# Reviewing a minibinder for ribosomal protein uS8

The binder covers a patch of uS8 made of the acidic end of a helix, a long neighbouring loop, some strand residues and a second loop bearing a histidine. The target is this small ribosomal subunit protein from Candidatus Levybacteria, and the binder is a 72-residue helical design. All structures here are modelled, so every effect on binding is a prediction.

Target sequence: MNYPVGDFLIRIKNAYMAGKKEVVAPSSKNILAISKILEEEGYIKKTKENKEERKIIVELSYSGRIPALSDVKLVSKPSVHEYFGKRKLMRATRAHGISVVTTNKGIMTSKKARSIGVGGELICHIS

Starting binder: DEDENSIEGKRLRNPFRYLGYQMAKKGLIPGVEDPDDPEIFEKYFEEFKEKYKNASKEEIDKIMEEYYEAIQ

Co-folded model of the target and the binder:
Amino acid sequence: MNYPVGDFLIRIKNAYMAGKKEVVAPSSKNILAISKILEEEGYIKKTKENKEERKIIVELSYSGRIPALSDVKLVSKPSVHEYFGKRKLMRATRAHGISVVTTNKGIMTSKKARSIGVGGELICHIS
Amino acid sequence: DEDENSIEGKRLRNPFRYLGYQMAKKGLIPGVEDPDDPEIFEKYFEEFKEKYKNASKEEIDKIMEEYYEAIQ
Repeated sequence: MNYPVGDFLIRIKNAYMAGKKEVVAPSSKNILAISKILEEEGYIKKTKENKEERKIIVELSYSGRIPALSDVKLVSKPSVHEYFGKRKLMRATRAHGISVVTTNKGIMTSKKARSIGVGGELICHIS
Repeated sequence: DEDENSIEGKRLRNPFRYLGYQMAKKGLIPGVEDPDDPEIFEKYFEEFKEKYKNASKEEIDKIMEEYYEAIQ
């Protein structure tokens, strides 16, 4: 089993470390959803979709040489899926950055999942 | 300056919060002994914002560069 979301996130991190301006990735529902969260949370500049080629183009954002996204920590593994109930998500607090979860209502930040009262699988931490 | 809740504001704030966190983890920020405690970290960040609320964009950029160099 491959891990397209994890591969996508690591590709973004590596592109930032290399100082690149953009990343091209295969489009999928989950990749697009993750990319839009990064855009809305200020970790990338823009997401563009080429539906004919089934690709997305992610524009990266810098302040001088300082990347908008500094770290990605993957939590989920392809063979291990850890479900976080509503209470566990409420107890999970990070001082900085965001956490991304999959829920029965879609991929969202842990803060949004907490606010609407759903649990889900914790995918990653972004900072 | 920019609205901190805007997407552009977040793109500036996010790296700054990351750099501040890393500095505190390395013991380089006096008085921030447990940066993993959300209350302690948010208090530090609010105090920093108040201290530099009148700082020019150039002053902020210099601070960010200093933090970036310090954690490399």

Initially, binder helix 1 runs across target E40 to Y43 and the loop around I66. Helix 2 meets target A95 and H96, while helix 3 meets R65 and I66. Each mutant is built on and compared with the reference, the best design so far. Mutations always refer to the binder.

## Y68I

The Y68I mutant is predicted to be a comparable hit to the reference. In helix 3, tyrosine lies against target R65 and I66, whereas the shorter isoleucine only grazes I66. Binder E69 also loses its salt bridge to R65, yet neither loss carries an evident cost. Y68 stays.

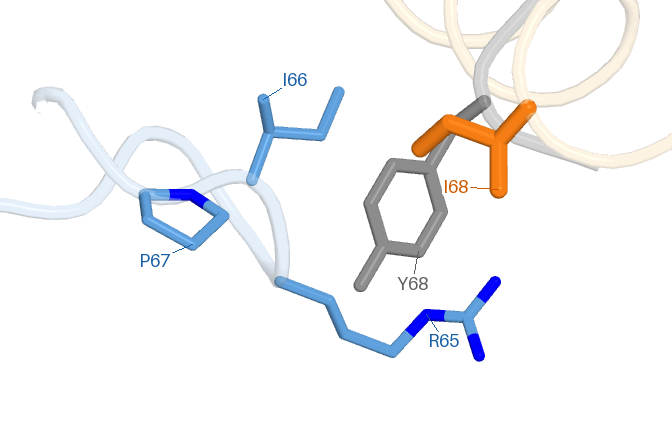
Y68I beside target R65, I66 and P67, with the old side chain gray, the new one orange and target residues blue. Dashes in these pictures mark polar contacts in a single prediction; a bond that most other predictions lack is treated as absent in the text.

## P15Y

Carrying P15Y, the binder improves in predicted binding. Proline in helix 1 touches only target A68. Tyrosine lies along Y62, S63, I66, P67 and A68, hydrogen bonding to S61 and the Y62 backbone as the pose shifts. A broad ring with a polar tip probably suits this loop's mix of nonpolar and polar groups. This mutant becomes the reference.

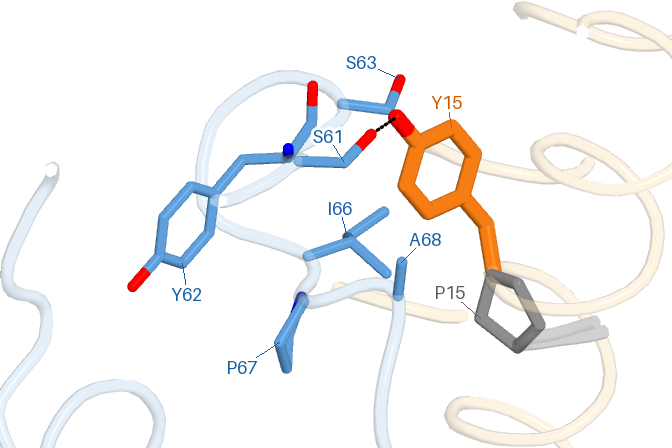
P15Y with target S61, Y62, S63 and I66 to A68.

## L19M and E42Y

Benchmarked against the reference, the L19M/E42Y mutant ranks lower for predicted binding. Methionine in helix 1 gives up leucine's contact with target I66, while tyrosine in helix 2 rests on A95, which glutamate only brushes. The pose moves, and binder K10 loses its salt bridge to target E41. Either mutation could be responsible, and neither is kept.

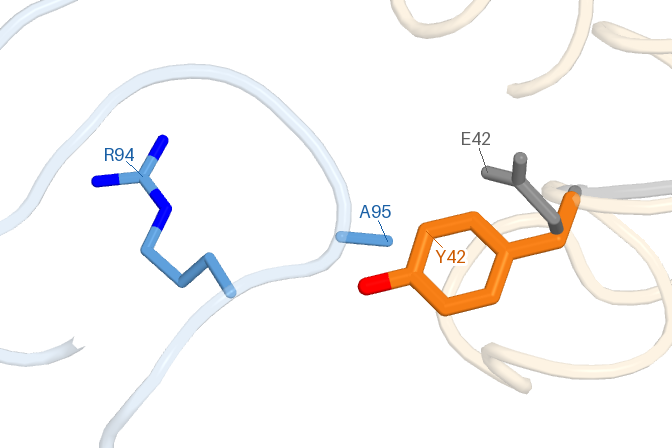
E42Y near target R94 and A95, with the old binder overlaid on the new pose.

## K10V and M64F

After K10V and M64F, predicted affinity is far lower. The model cannot place the binder reliably, so the new contacts are unknown. Valine cannot reproduce the K10 salt bridge to target E41, and phenylalanine puts a rigid ring where flexible M64 meets I66. Their effects cannot be separated, and both are dropped.

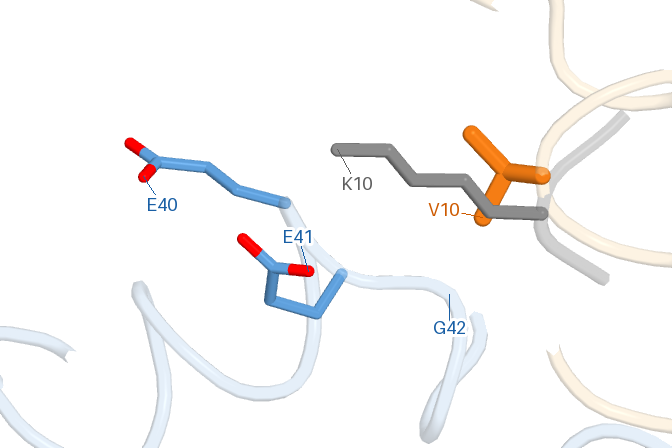
K10V near target E40, E41 and G42.

## N14E and E42Y

Introducing N14E and E42Y sharply decreases predicted affinity and leaves no trustworthy pose. Binder N14 hydrogen bonds to the backbone of target E41 and G42. Glutamate lacks its amide donor and brings negative charge toward an acidic patch, a plausible problem, although E42Y may contribute too. The reference stands.

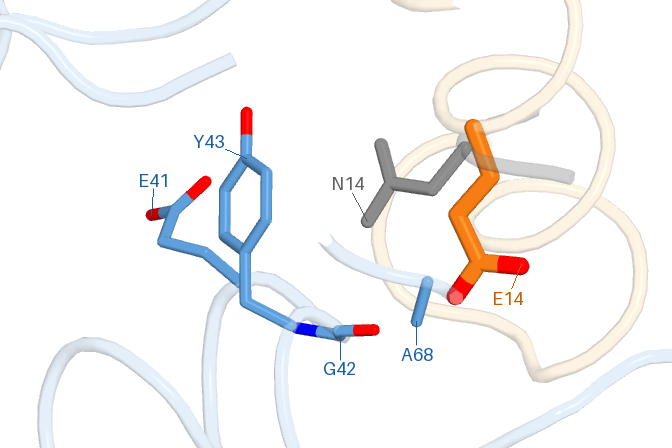
N14E among target E41, G42, Y43 and A68.

## F41Y and M64L

With F41Y and M64L, the binder is a stronger predicted hit. In helix 2, tyrosine reaches target H96, where the reference's phenylalanine has no stable contact. Leucine sits more lightly on I66 than methionine does, and binder E65 and E69 regain salt bridges to target R65. The credit belongs to the pair, and both carry forward.

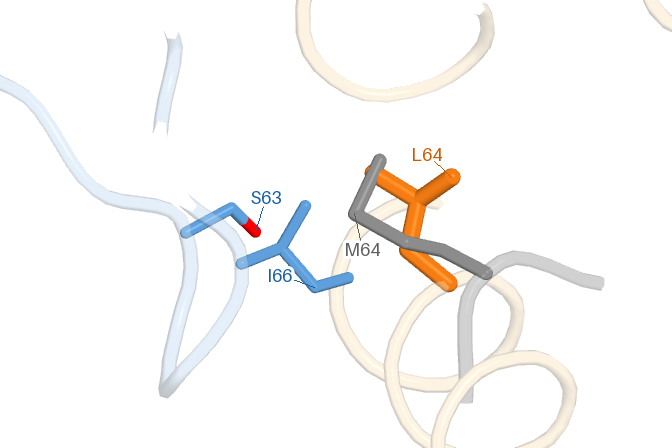
M64L beside target S63 and I66.

## R11K and N14L

The R11K/N14L mutant is severely impaired in predicted binding. Lysine leaves arginine's site on target G42 and K45 for S63. Leucine still touches Y43 and A68 but cannot make asparagine's hydrogen bonds to the backbone. The pose shifts, breaking the bonds from binder K10 to target E41 and binder Y15 to target S61. Lost polar anchoring is a likely cause, and both mutations are discarded.

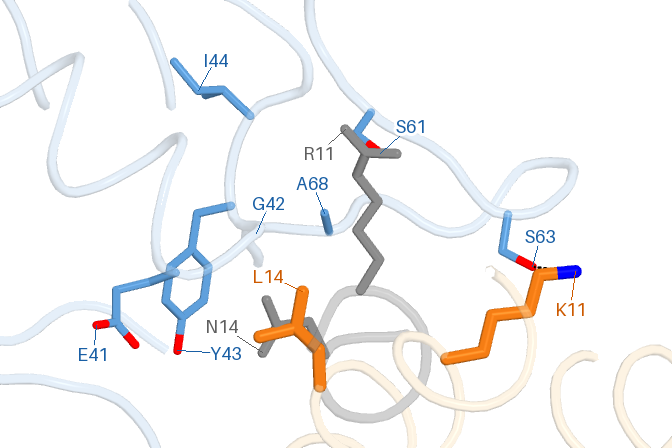
R11K and N14L with target E41 to I44, S61, S63 and A68.

## K10R and Y21F

Against the reference, K10R with Y21F ranks about equally for predicted binding. Arginine stays on target E41, trading the salt bridge for a hydrogen bond to the E40 backbone, which may compensate. Phenylalanine loses only tyrosine's faint contact with S70. The reference is unchanged.

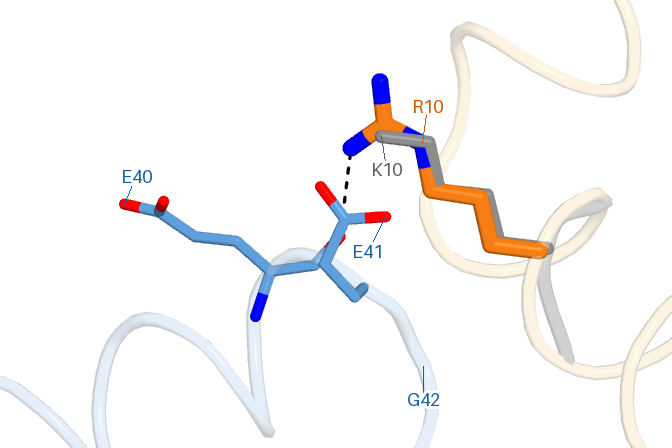
K10R with target E40, E41 and G42.

## E8D

After E8D, the computed affinity is much lower. Neither side chain has a lasting target contact, so the interface does not explain the drop. Aspartate generally favors helices less than glutamate, but an effect on helix 1 is conjecture. E8 stays.

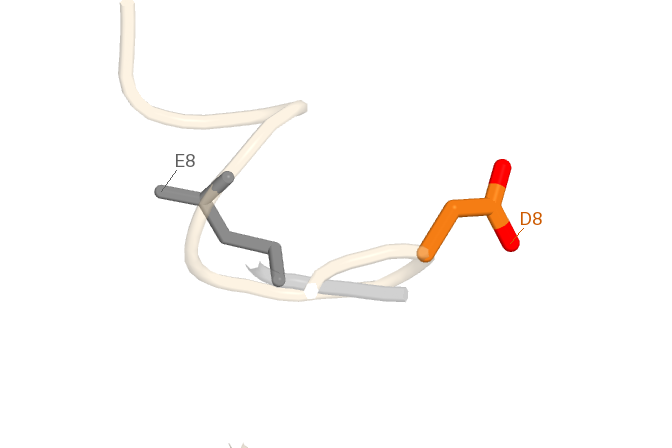
E8D with the old binder overlaid on the new pose and no target residue close enough to draw.

## Y15A and Y68L

Introducing Y15A and Y68L greatly decreases predicted affinity. Alanine touches only target I66, giving up tyrosine's hydrogen bonds and broad coverage of the loop. Leucine preserves the contacts with R65 and I66. Since position 68 also tolerates isoleucine, Y15A is the likelier cause. Neither is kept.

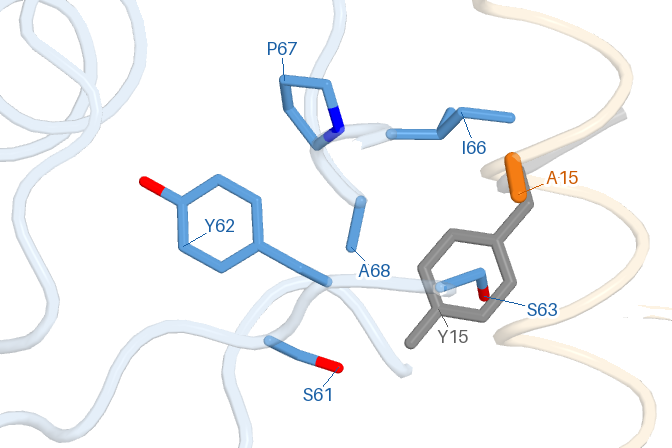
Y15A with target S61 to S63 and I66 to A68.

## G20Y

The binder with G20Y is a stronger hit in the predictions. Neither residue at this helix 1 position holds a target contact, although binder I7 regains its contact with target E40. Replacing flexible glycine might steady the helix, but the contacts offer no direct explanation. This is the new reference.

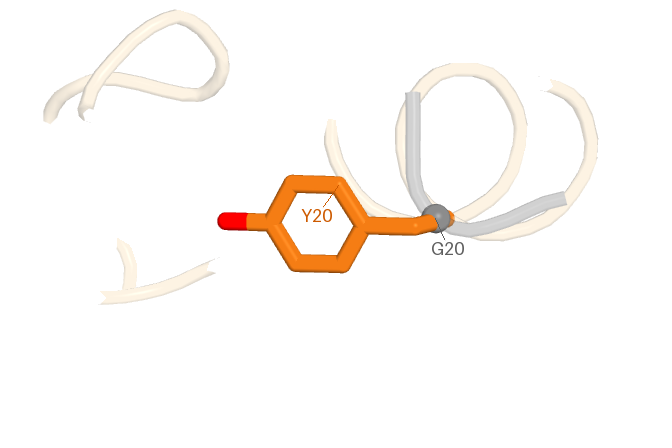
G20Y, with no target residue close enough to draw.

## E8D and P38W

Carrying E8D and P38W, the binder is essentially unchanged in predicted binding. D8 remains off the target, and tryptophan in helix 2 touches target H96 just as proline does. Tryptophan may offset a cost of E8D, or Y20 may make that mutation tolerable. The contacts cannot decide, and neither mutation is retained.

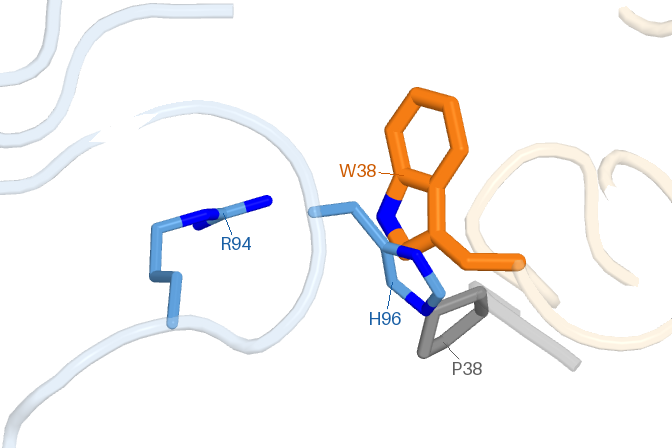
P38W near target R94 and H96.

## P38W and Y41F

The P38W/Y41F mutant ranks above the reference for predicted binding. Tryptophan now spreads beyond target H96 onto A95, G97 and S127, while phenylalanine gives up tyrosine's H96 contact. Removing the hydroxyl may let the large indole settle across this loop, though neither mutation is tested alone. Both carry forward.

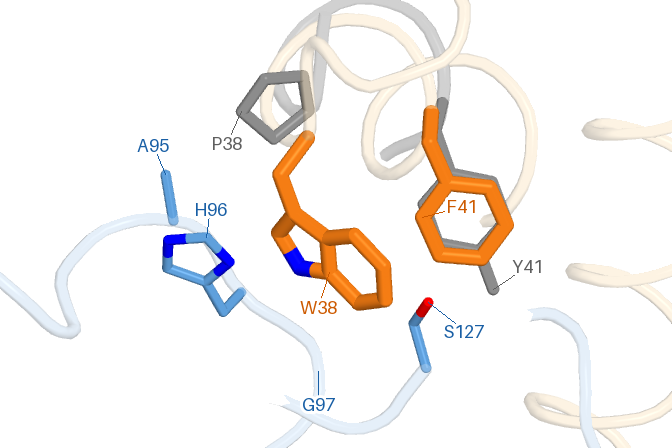
P38W and Y41F with target A95, H96, G97 and S127.

## L64F and E69K

After L64F and E69K, predicted affinity is lower. Phenylalanine, like leucine, only skims target S63 and I66. Lysine removes the salt bridge to R65 and introduces a like charge, while binder W38 loses target H96. Charge reversal is a reasonable suspect, but the added ring may matter too. Both are dropped.

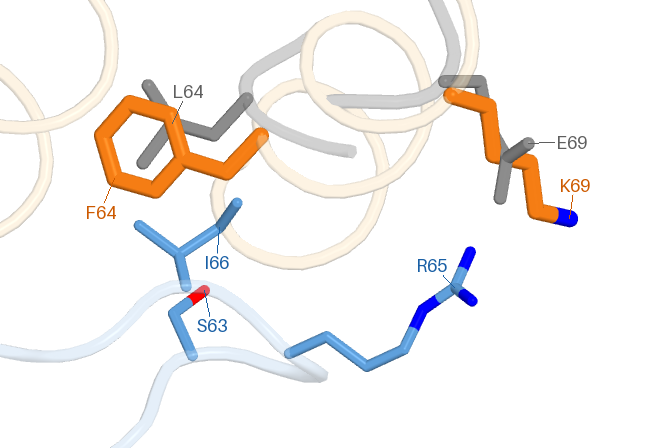
L64F and E69K beside target S63, R65 and I66.

## Y15P and W38P

Introducing Y15P and W38P, both starting residues, decreases predicted affinity. P15 retains only target S63 and I66, with no hydrogen bonds, and P38 retains only A95 and H96. Binder R17 gains hydrogen bonds to target Y43 and H96, apparently too little to replace the aromatic contacts. The reference stands.

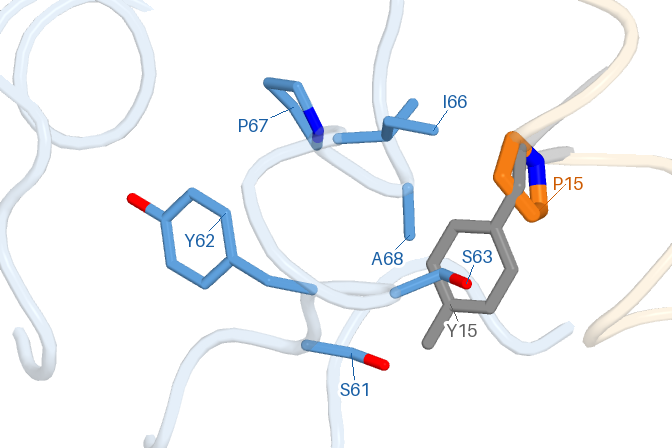
Y15P with target S61 to S63 and I66 to A68.

## D36E

The D36E mutant is a comparable predicted hit. Either acid in this binder loop forms a salt bridge with target K73 while sitting near the like charge of D71, so extra length probably changes little. D36 stays.

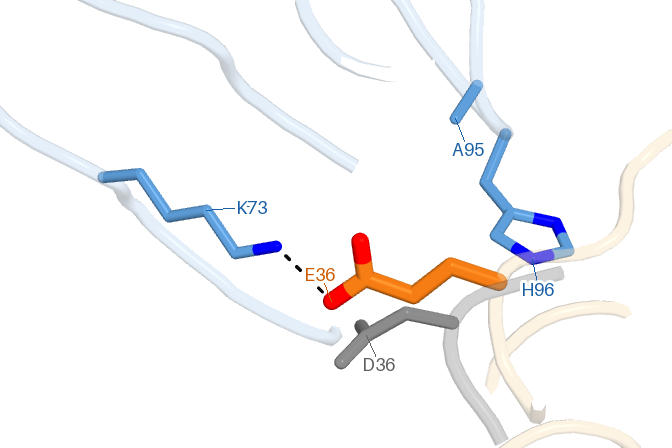
D36E with target K73, A95 and H96.

## The resulting design

The best design comes from the P38W/Y41F mutant. It differs from the start by P15Y, G20Y, P38W and M64L, with position 41 back to phenylalanine. Its predicted binding is far better than the start's, and its interface is modelled with confidence.

Final binder: DEDENSIEGKRLRNYFRYLYYQMAKKGLIPGVEDPDDWEIFEKYFEEFKEKYKNASKEEIDKILEEYYEAIQ

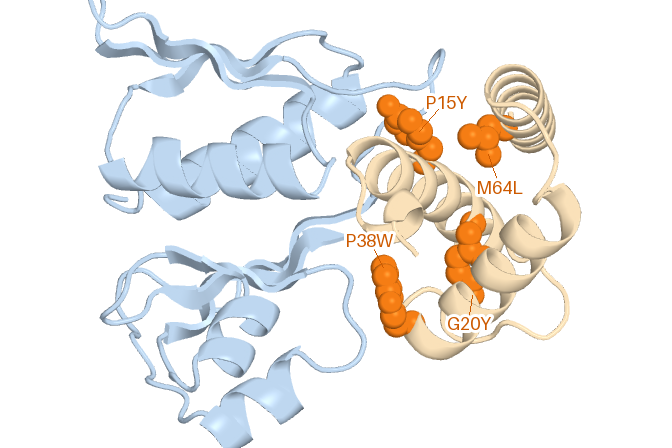
The final complex, with the target pale blue, the binder pale orange and side chains that differ from the start as orange spheres.

## What the predictions favor on this target

The best-supported preference is tyrosine at binder position 15, covering the target loop from S61 to A68 and hydrogen bonding to it. Binder Y18 and L19 add nonpolar contact at target I66. At the acidic helix end, the models favor a long basic residue at binder position 10, R11 over target G42, and N14 bonding to the target backbone.

Toward the edges, they favor W38 across target A95 to G97 in the company of F41, and acids at binder positions 36 and 69 facing target K73 and R65. Position 68 appears permissive. Away from the interface, tyrosine is preferred to glycine at position 20, and glutamate is the safer choice at position 8.

The predictions discourage small residues at position 15, valine at 10, glutamate or leucine at 14, tyrosine at 42, phenylalanine at 64 and lysine at 69. Most of these warnings come from paired mutations, so the individual costs remain uncertain.